A nanobody against an archaeal PRC-barrel domain

The surface this nanobody covers on the PRC-barrel domain-containing protein of a Candidatus Bathyarchaeota archaeon is made of several β-strands and their neighbouring loops. It mixes aliphatic side chains, prolines and exposed backbone with charged residues, and all three of the binder's complementarity-determining regions (CDRs) reach it. Every structure and binding effect described here is computed, and none is measured.

Target sequence: MLEKHLGERISVILDPSYGFEGKLTAVTRDPPGIWLSDAKATVLRSTIAQPIPQVVSREERSEIFINLNSVQRIEILHK

Starting nanobody sequence: QVQLQESGGGLVQAGGSLRLSCVASGRSIFDYAMVWFRQAPGKERKFVAAIYWDTTSYAESVKGRFTISRDNAKNTVHLQMNSLKPEDTAVYYCHSWDFWADEDYWGKGTQVTVSS

Predicted structure:
Amino acid sequence: MLEKHLGERISVILDPSYGFEGKLTAVTRDPPGIWLSDAKATVLRSTIAQPIPQVVSREERSEIFINLNSVQRIEILHK
Amino acid sequence: QVQLQESGGGLVQAGGSLRLSCVASGRSIFDYAMVWFRQAPGKERKFVAAIYWDTTSYAESVKGRFTISRDNAKNTVHLQMNSLKPEDTAVYYCHSWDFWADEDYWGKGTQVTVSS
């Protein structure tokens, strides 16, 4: 599953306005989660007048753990 | 790399309809903002419609006439264009923006010509 993609860059989307892109360095089971390195956390914002969002924040994270309970989608970027 | 290819353009009489398609290859389009732009000769590209997750947005000039939709299984975005007017004549471009990977891609465009 995800372990096949260790070392690859992935996108990890928590909701339509918040997510990460980074290198998958570990997959854990207790708690169920993933470690990313060289990652960027991105925050989007939309309004009723402008429903397609804009990037309002993009912060670097050297390493971050993401609990899989918080994740809606993961995509392997193959790069 | 993501590659985008538009199709469905052509010549149509005013009041008619066309359905444009944009097929993406390389990666799933579900997580991207998928956008249609159009460019008339000698003009700048202008926003037409966009879809992101469950949210759609339209330029005022096309509201009620155009509908954007997405088929994730076929990795395709559609633009259904009804009640076409001569002012809709343009090259229509498919554009994708991946907010997470901070990448964007453009298709080559498809010509739509609406005659009186």

Residues are numbered sequentially along each chain, without an antibody numbering scheme. Each step applies one or more swaps to the best design so far, initially the starting nanobody. All swaps are in the binder.

1. Relative to the starting design, S28->H with S57->F leaves the predicted association about the same. In CDR1, histidine only grazes the target's R73 and E75, as serine does. In CDR2, phenylalanine lies against the same target loop residues as serine, P51 and I52. Neither ring finds a new partner, and the swaps are dropped.

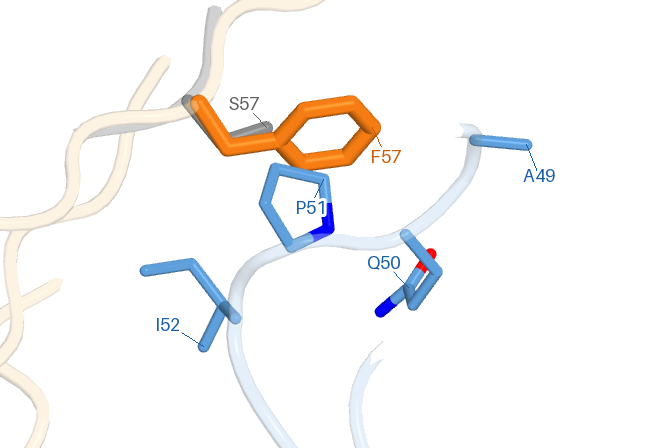
S57->F beside the target's P51 and I52, with the old side chain in gray, the new one in orange and target residues in blue. In every panel, a dashed line is a polar contact in that particular model; a bond that most other predictions lack is treated as absent in the text.

2. The swaps are S28->K and F99->D, and the modelled hold on the target is far looser. The binder's F99, in CDR3, rests on the target's L44 and P53 while its backbone hydrogen-bonds to the target's R58. The variant cannot be placed reliably. A carboxylate probably suits that nonpolar patch poorly, though the lysine, near the target's positive R73, may contribute.

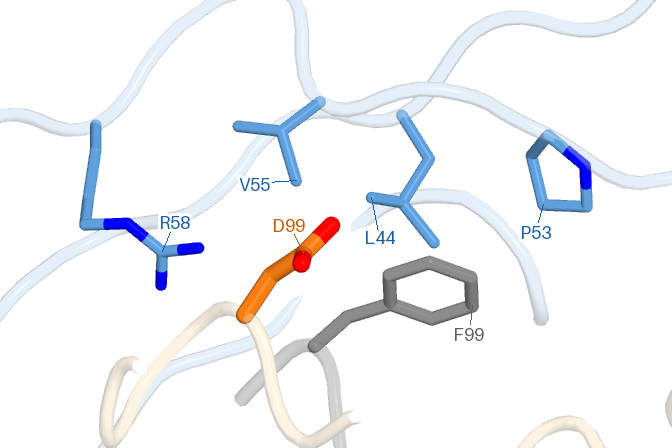
F99->D, laid onto the earlier design's pose, with the target's L44, P53, V55 and R58.

3. Introducing W53->Y and F99->P greatly lowers the predicted affinity. The binder's W53, in CDR2, spans the target's I13, P16, Q72 and R73, and tyrosine offers a smaller ring. Proline removes the aromatic ring at binder position 99 and constrains the backbone. Either could do harm, and no dependable model of the complex emerges to distinguish them.

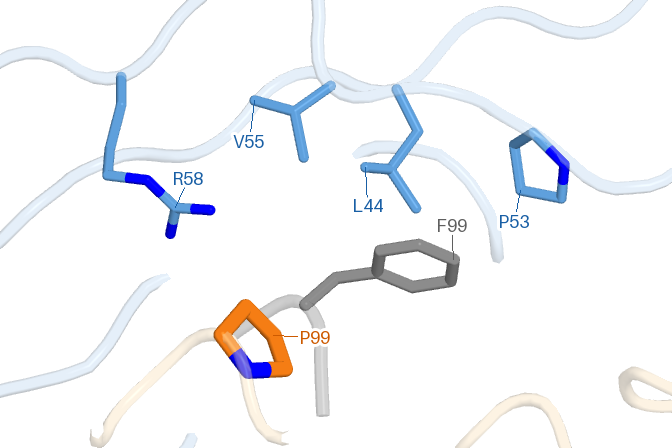
F99->P, superimposed on the earlier design's pose, near the target's L44, P53 and R58.

4. Within the binder, S57->Q does not appreciably alter the computed affinity. Glutamine keeps serine's contacts with the target's P51 and I52, reaches Q50 and hydrogen-bonds to the I52 backbone. The new bond may only repay the cost of ordering a flexible side chain and displacing water. Serine stays.

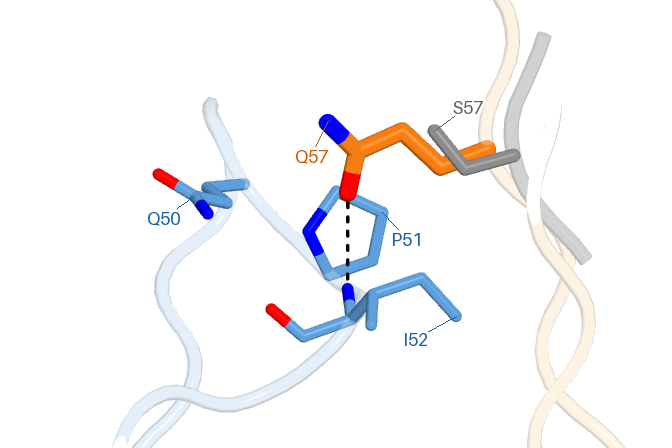
S57->Q with the target's Q50, P51 and I52.

5. For D31->Y with Y52->I, the predicted outcome is a loss of affinity. The binder's D31, in CDR1, touches the target's I13 and forms a salt bridge with R73. The binder's Y52, in CDR2, hydrogen-bonds to the backbone of the target's P16 and leans on P16, L44 and P53. Isoleucine cannot make that side-chain bond, but the variant's placement is uncertain, and this step alone cannot separate the swaps.

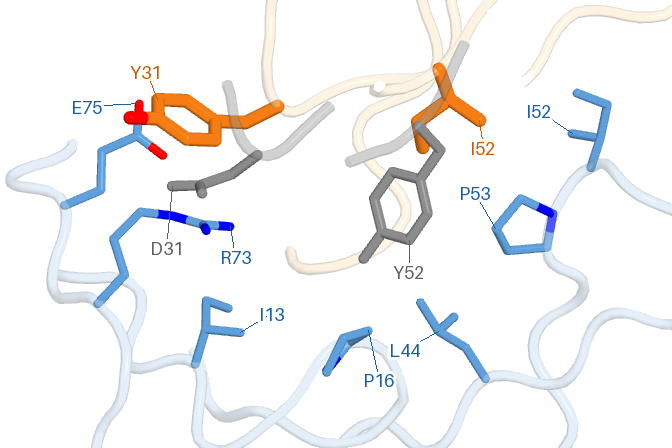
Y52->I and D31->Y among the target's I13, P16, L44, P53 and R73.

6. The variant carrying R27->G, Y52->S and F99->E shows a large decrease in predicted affinity. It gives up the CDR1 arginine that lies against the target's E75, along with both rings that meet the target's L44 and P53. No trustworthy binding geometry results. Lost nonpolar contact is a plausible cause, although no single swap can be blamed.

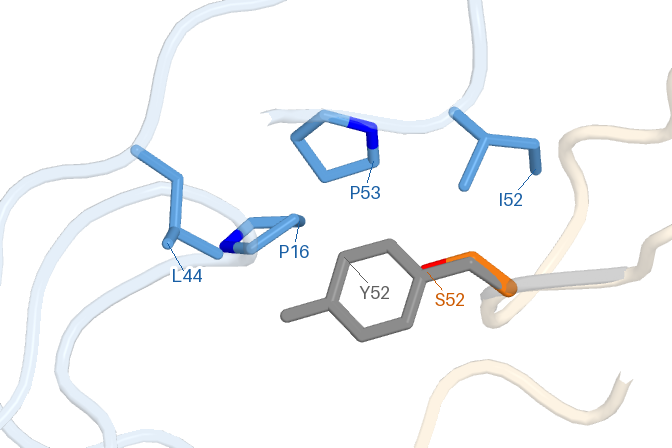
Y52->S, overlaid on the earlier design's pose, with the target's P16, L44 and P53.

7. Relative to the best design so far, D31->Y alone strengthens the predicted association. Tyrosine keeps contact with the target's I13 and R73, giving up the salt bridge but also removing a negative charge close to the target's E75. The binder's W53 gains the target's D15, while it and the binder's F30 lose R73. Relief of repulsion and a broad ring against I13 probably outweigh the lost ion pair. Y31 is carried forward, and its gain points to Y52->I as the liability in step 5.

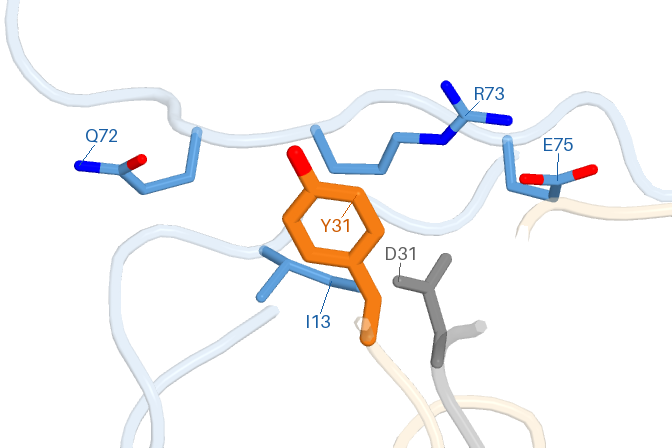
D31->Y beside the target's I13, R73 and E75.

8. With W53->I and F99->Q, the binder's computed hold is much looser. Isoleucine replaces the broad ring lying over the target's D15, P16 and Q72, and glutamine brings a polar amide to the target's L44 and P53. The way this variant sits is unresolved. Every nonaromatic replacement at binder position 99 has accompanied a large predicted loss, though always alongside other swaps.

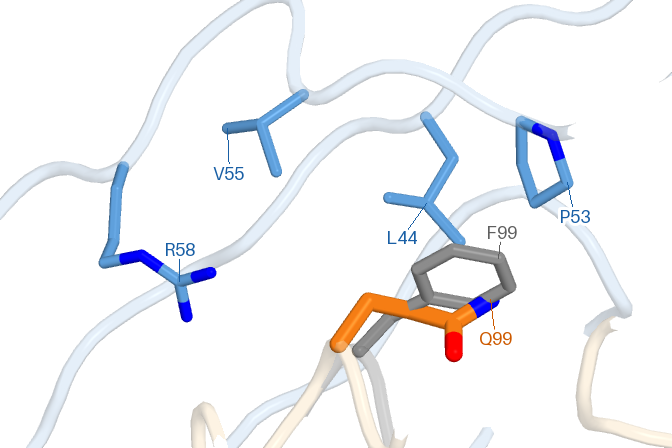
F99->Q near the target's L44, P53, V55 and R58.

9. Introducing Y31->G and W53->Y lowers the modelled affinity. Glycine loses the target's I13 and scarcely reaches R73, while the new tyrosine retains the target's P16 but not D15 or Q72. The binder's Y52 also slips off the target's P16, and its S57 off the target's I52. The smaller side chains appear to leave this surface poorly covered, so Y31 and W53 remain.

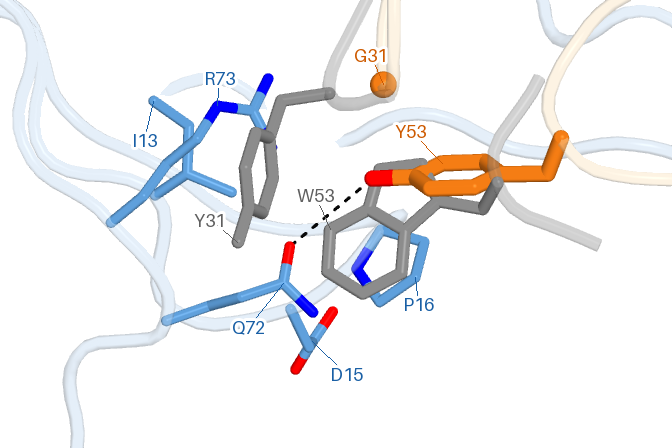
W53->Y and Y31->G with the target's I13, D15, P16, Q72 and R73.

10. Within CDR3, F99->Y and A101->Q together increase the predicted affinity. Tyrosine preserves phenylalanine's contacts with the target's L44, P53 and R58 and adds a hydrogen bond to the P53 backbone. Glutamine stays against the target's L77, like alanine, and hydrogen-bonds to K79. The binder's W100 loses the target's S17. Both swaps add a polar bond while keeping existing packing, which may explain their joint gain, and both are kept.

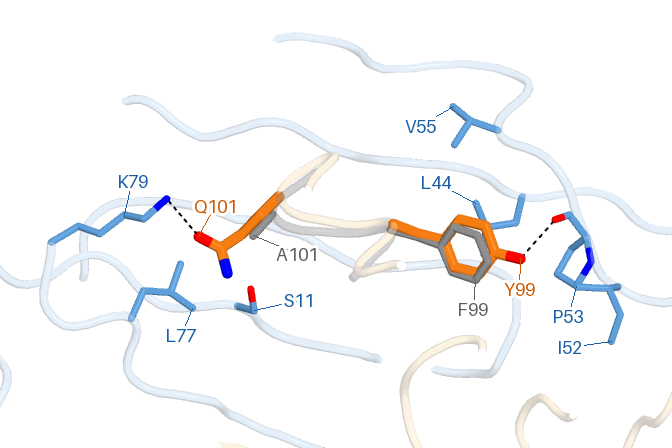
F99->Y and A101->Q among the target's L44, P53, L77 and K79.

11. For S28->F with W97->R, the prediction is a gain of affinity. Phenylalanine settles against the target's R73, which serine only brushes, and aromatic rings generally pair well with arginine. In CDR3, W97 has no lasting target contact, and its replacement brings a positive charge near the target's R58. That looks unfavorable, so the contacts offer a reason only for the phenylalanine, whose share is untested. Both swaps go forward.

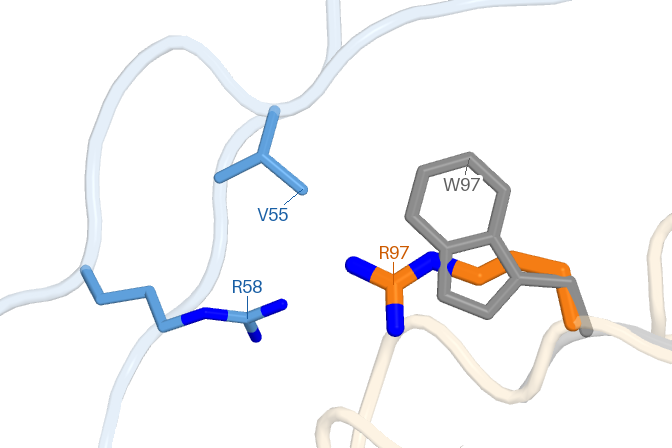
W97->R near the target's V55 and R58.

12. In the T55->K, T56->V variant, predicted affinity is roughly maintained. Lysine keeps threonine's contact with the target's P51 but loses I52, and valine skims those two residues much as its predecessor does. This stretch of CDR2 seems tolerant, and neither swap is adopted.

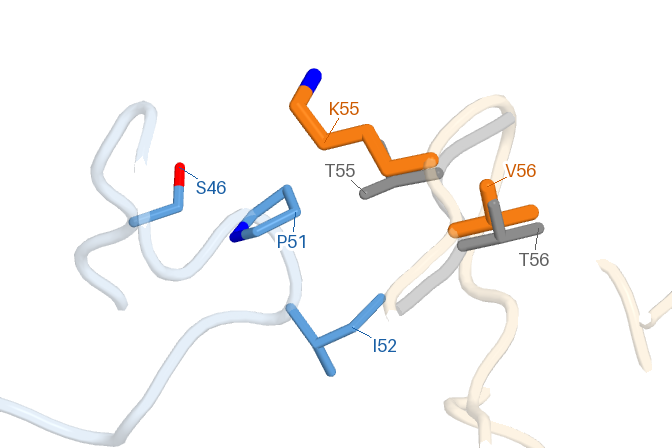
T55->K and T56->V beside the target's P51 and I52.

13. Relative to the best design so far, S57->D with D102->Y weakens the computed association. The new aspartate keeps serine's contacts with the target's P51 and I52. In CDR3, tyrosine lies against the target's K40 and R58 but forfeits D102's salt bridge to R58. The binder's R97 is no longer close to that arginine. The missing ion pair is a likely cost, though a charge beside the nonpolar target loop may also matter.

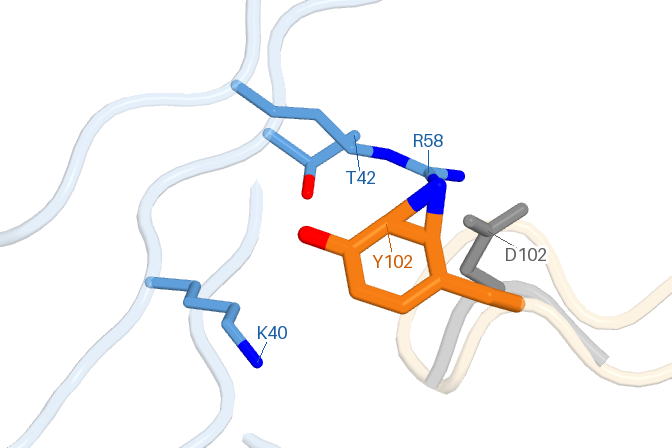
D102->Y with the target's K40, T42 and R58.

14. The swaps are Y99->F and D102->R, and the predicted hold is far looser. Phenylalanine gains the target's V55 but loses the hydrogen bond to the P53 backbone. Arginine puts a like charge against the target's R58 in place of a salt bridge. New hydrogen bonds from the binder's Y31 to the target's Q72 backbone, and from the binder's W100 backbone to the target's R58, do not compensate. Since earlier designs accommodate F99, the charge reversal is the stronger suspect.

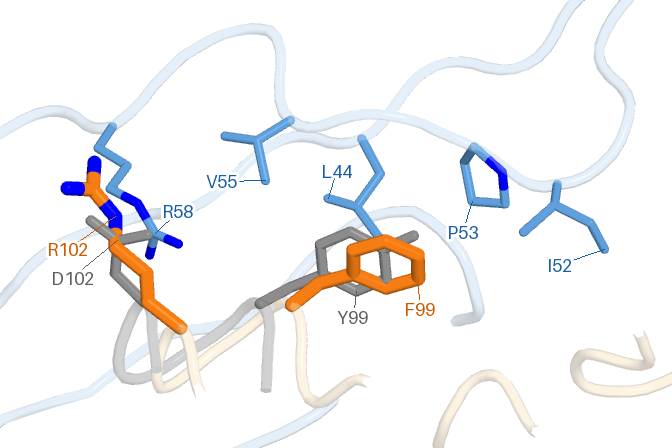
Y99->F and D102->R among the target's L44, P53, V55 and R58.

15. Introducing Y31->Q and W100->Y sharply lowers the expected affinity. Glutamine hydrogen-bonds to the target's R73 and E75 but leaves I13. The binder's W100 covers the target's I13, Y18, G19, T42 and L44; tyrosine loses L44 and bonds to the Y18 backbone. The binder's F30 and W53 pick up the target's R73 and I13, respectively. The added contacts apparently cannot replace the nonpolar cover of the larger side chains.

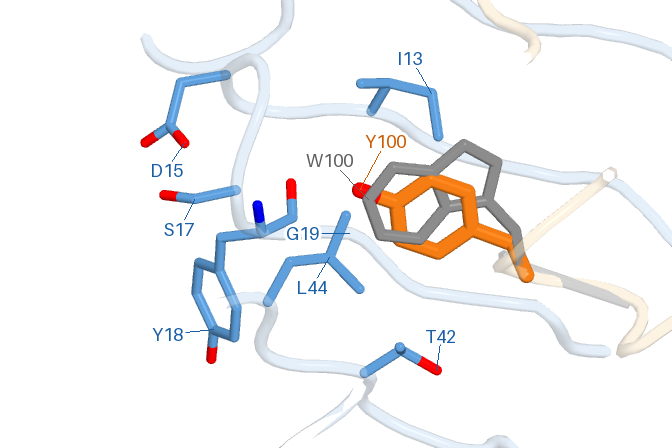
W100->Y with the target's I13, Y18, G19, T42 and L44.

16. Within CDR2, I51->F and S57->L decrease the predicted affinity. The binder's I51 has only slight contact with the target's I52, and phenylalanine has no steady contact at all. Leucine meets the target's P51 and I52 as serine does. These contacts hardly explain the loss. Because binder position 57 tolerates larger residues in steps 1 and 4, the new ring may be disturbing the nanobody's own packing.

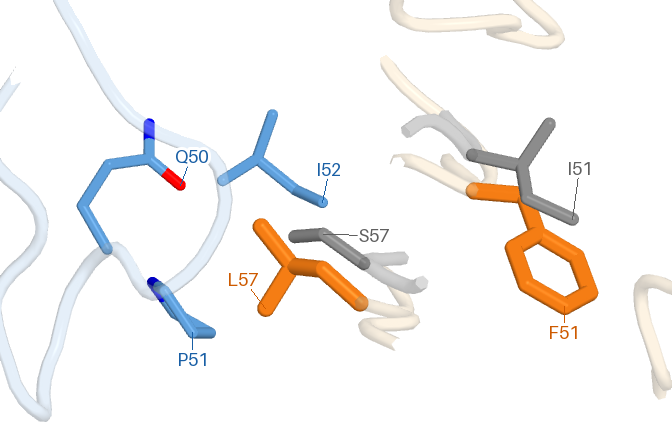
S57->L and I51->F near the target's Q50, P51 and I52.

17. For Y52->D with D102->F, the computed outcome is a large loss of affinity. The swaps remove the tyrosine that engages the target's P16 and P53 and the carboxylate paired with its R58. The variant has no reliable placement, but the result agrees with earlier predicted losses involving either position.

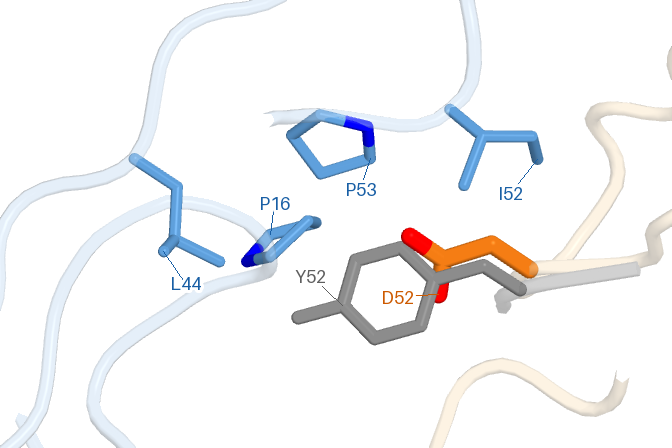
Y52->D, laid over the earlier design's pose, with the target's P16, L44 and P53.

18. The T55->S variant's modelled affinity is about unchanged. Serine, a methyl group smaller, still touches the target's P51 but no longer I52. As in step 12, that contact appears dispensable. The best design so far stands.

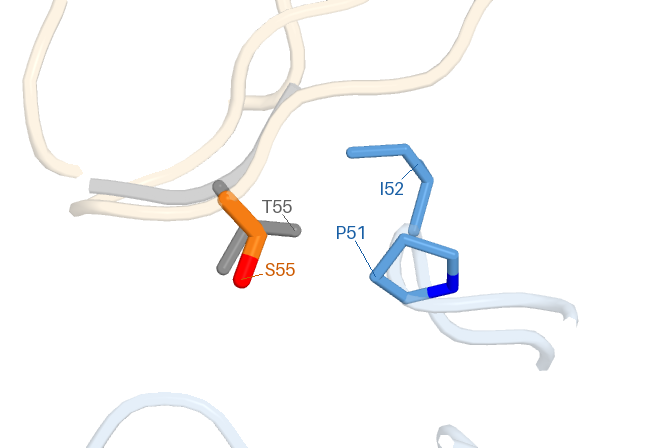
T55->S beside the target's P51 and I52.

19. Relative to the best design so far, T55->S, T56->W and D98->N together strengthen the predicted association. Serine again keeps only the target's P51, tryptophan merely grazes P51 and I52, and neither residue at binder position 98 makes steady target contact. Elsewhere, the binder's W100 gains the target's P16, its Q101 trades the hydrogen bond to the target's K79 for bonds to S11 and E21, and its S57 leaves the target loop. Since T55->S alone is neutral, the other swaps or the combination probably act indirectly, perhaps by reseating the CDRs. All three are kept.

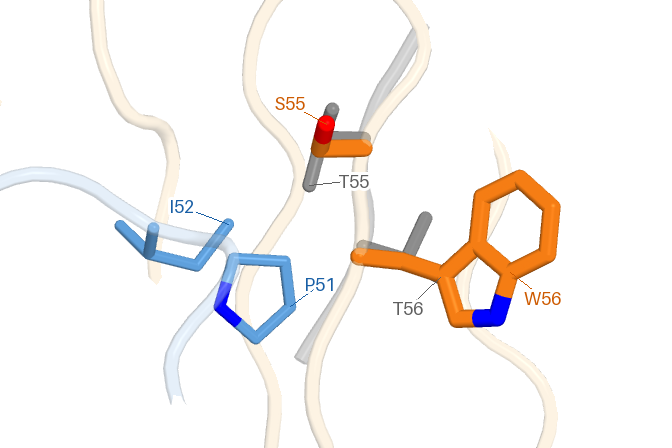
T55->S and T56->W with the target's P51 and I52.

This last variant is the best overall, with a confidently modelled interface and predicted binding far stronger than at the start. It carries S28->F, D31->Y, T55->S, T56->W, W97->R, D98->N, F99->Y and A101->Q.

Final nanobody sequence: QVQLQESGGGLVQAGGSLRLSCVASGRFIFYYAMVWFRQAPGKERKFVAAIYWDSWSYAESVKGRFTISRDNAKNTVHLQMNSLKPEDTAVYYCHSRNYWQDEDYWGKGTQVTVSS

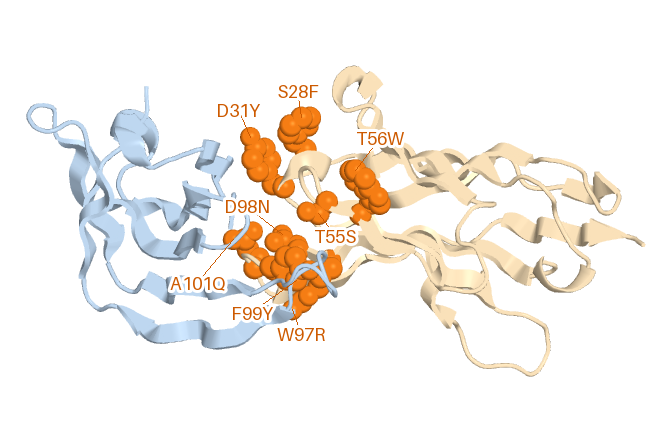
The whole final complex, with the target in pale blue, the binder in pale orange and side chains that differ from the start as orange spheres.

The predictions favor a binder that covers the target's I13, P16, L44 and P53 with large aromatic side chains. Tyrosine at binder position 31 has the most direct support, from a swap tested alone. Evidence from combined swaps favors tryptophans at binder positions 53 and 100, and tyrosines at 52 and 99, which both pack and hydrogen-bond to exposed target backbone.

Around these rings, the models favor the binder's D102 paired with the target's R58, and they accommodate F28 against the target's R73 and Q101 bonded to the target's S11 and E21. The binder's R27 and Y32 answer the target's E75 with a salt bridge and a hydrogen bond. Binder positions 55 to 57 accept more variety, with little predicted reward for extra contact with the target's P51 and I52 loop.

What the predictions disfavor is shrinking the central rings, exchanging them for charged or polar nonaromatic side chains, or giving up the negative charge at binder position 102. On this surface, a new hydrogen bond looks most useful when it comes with the nonpolar packing intact.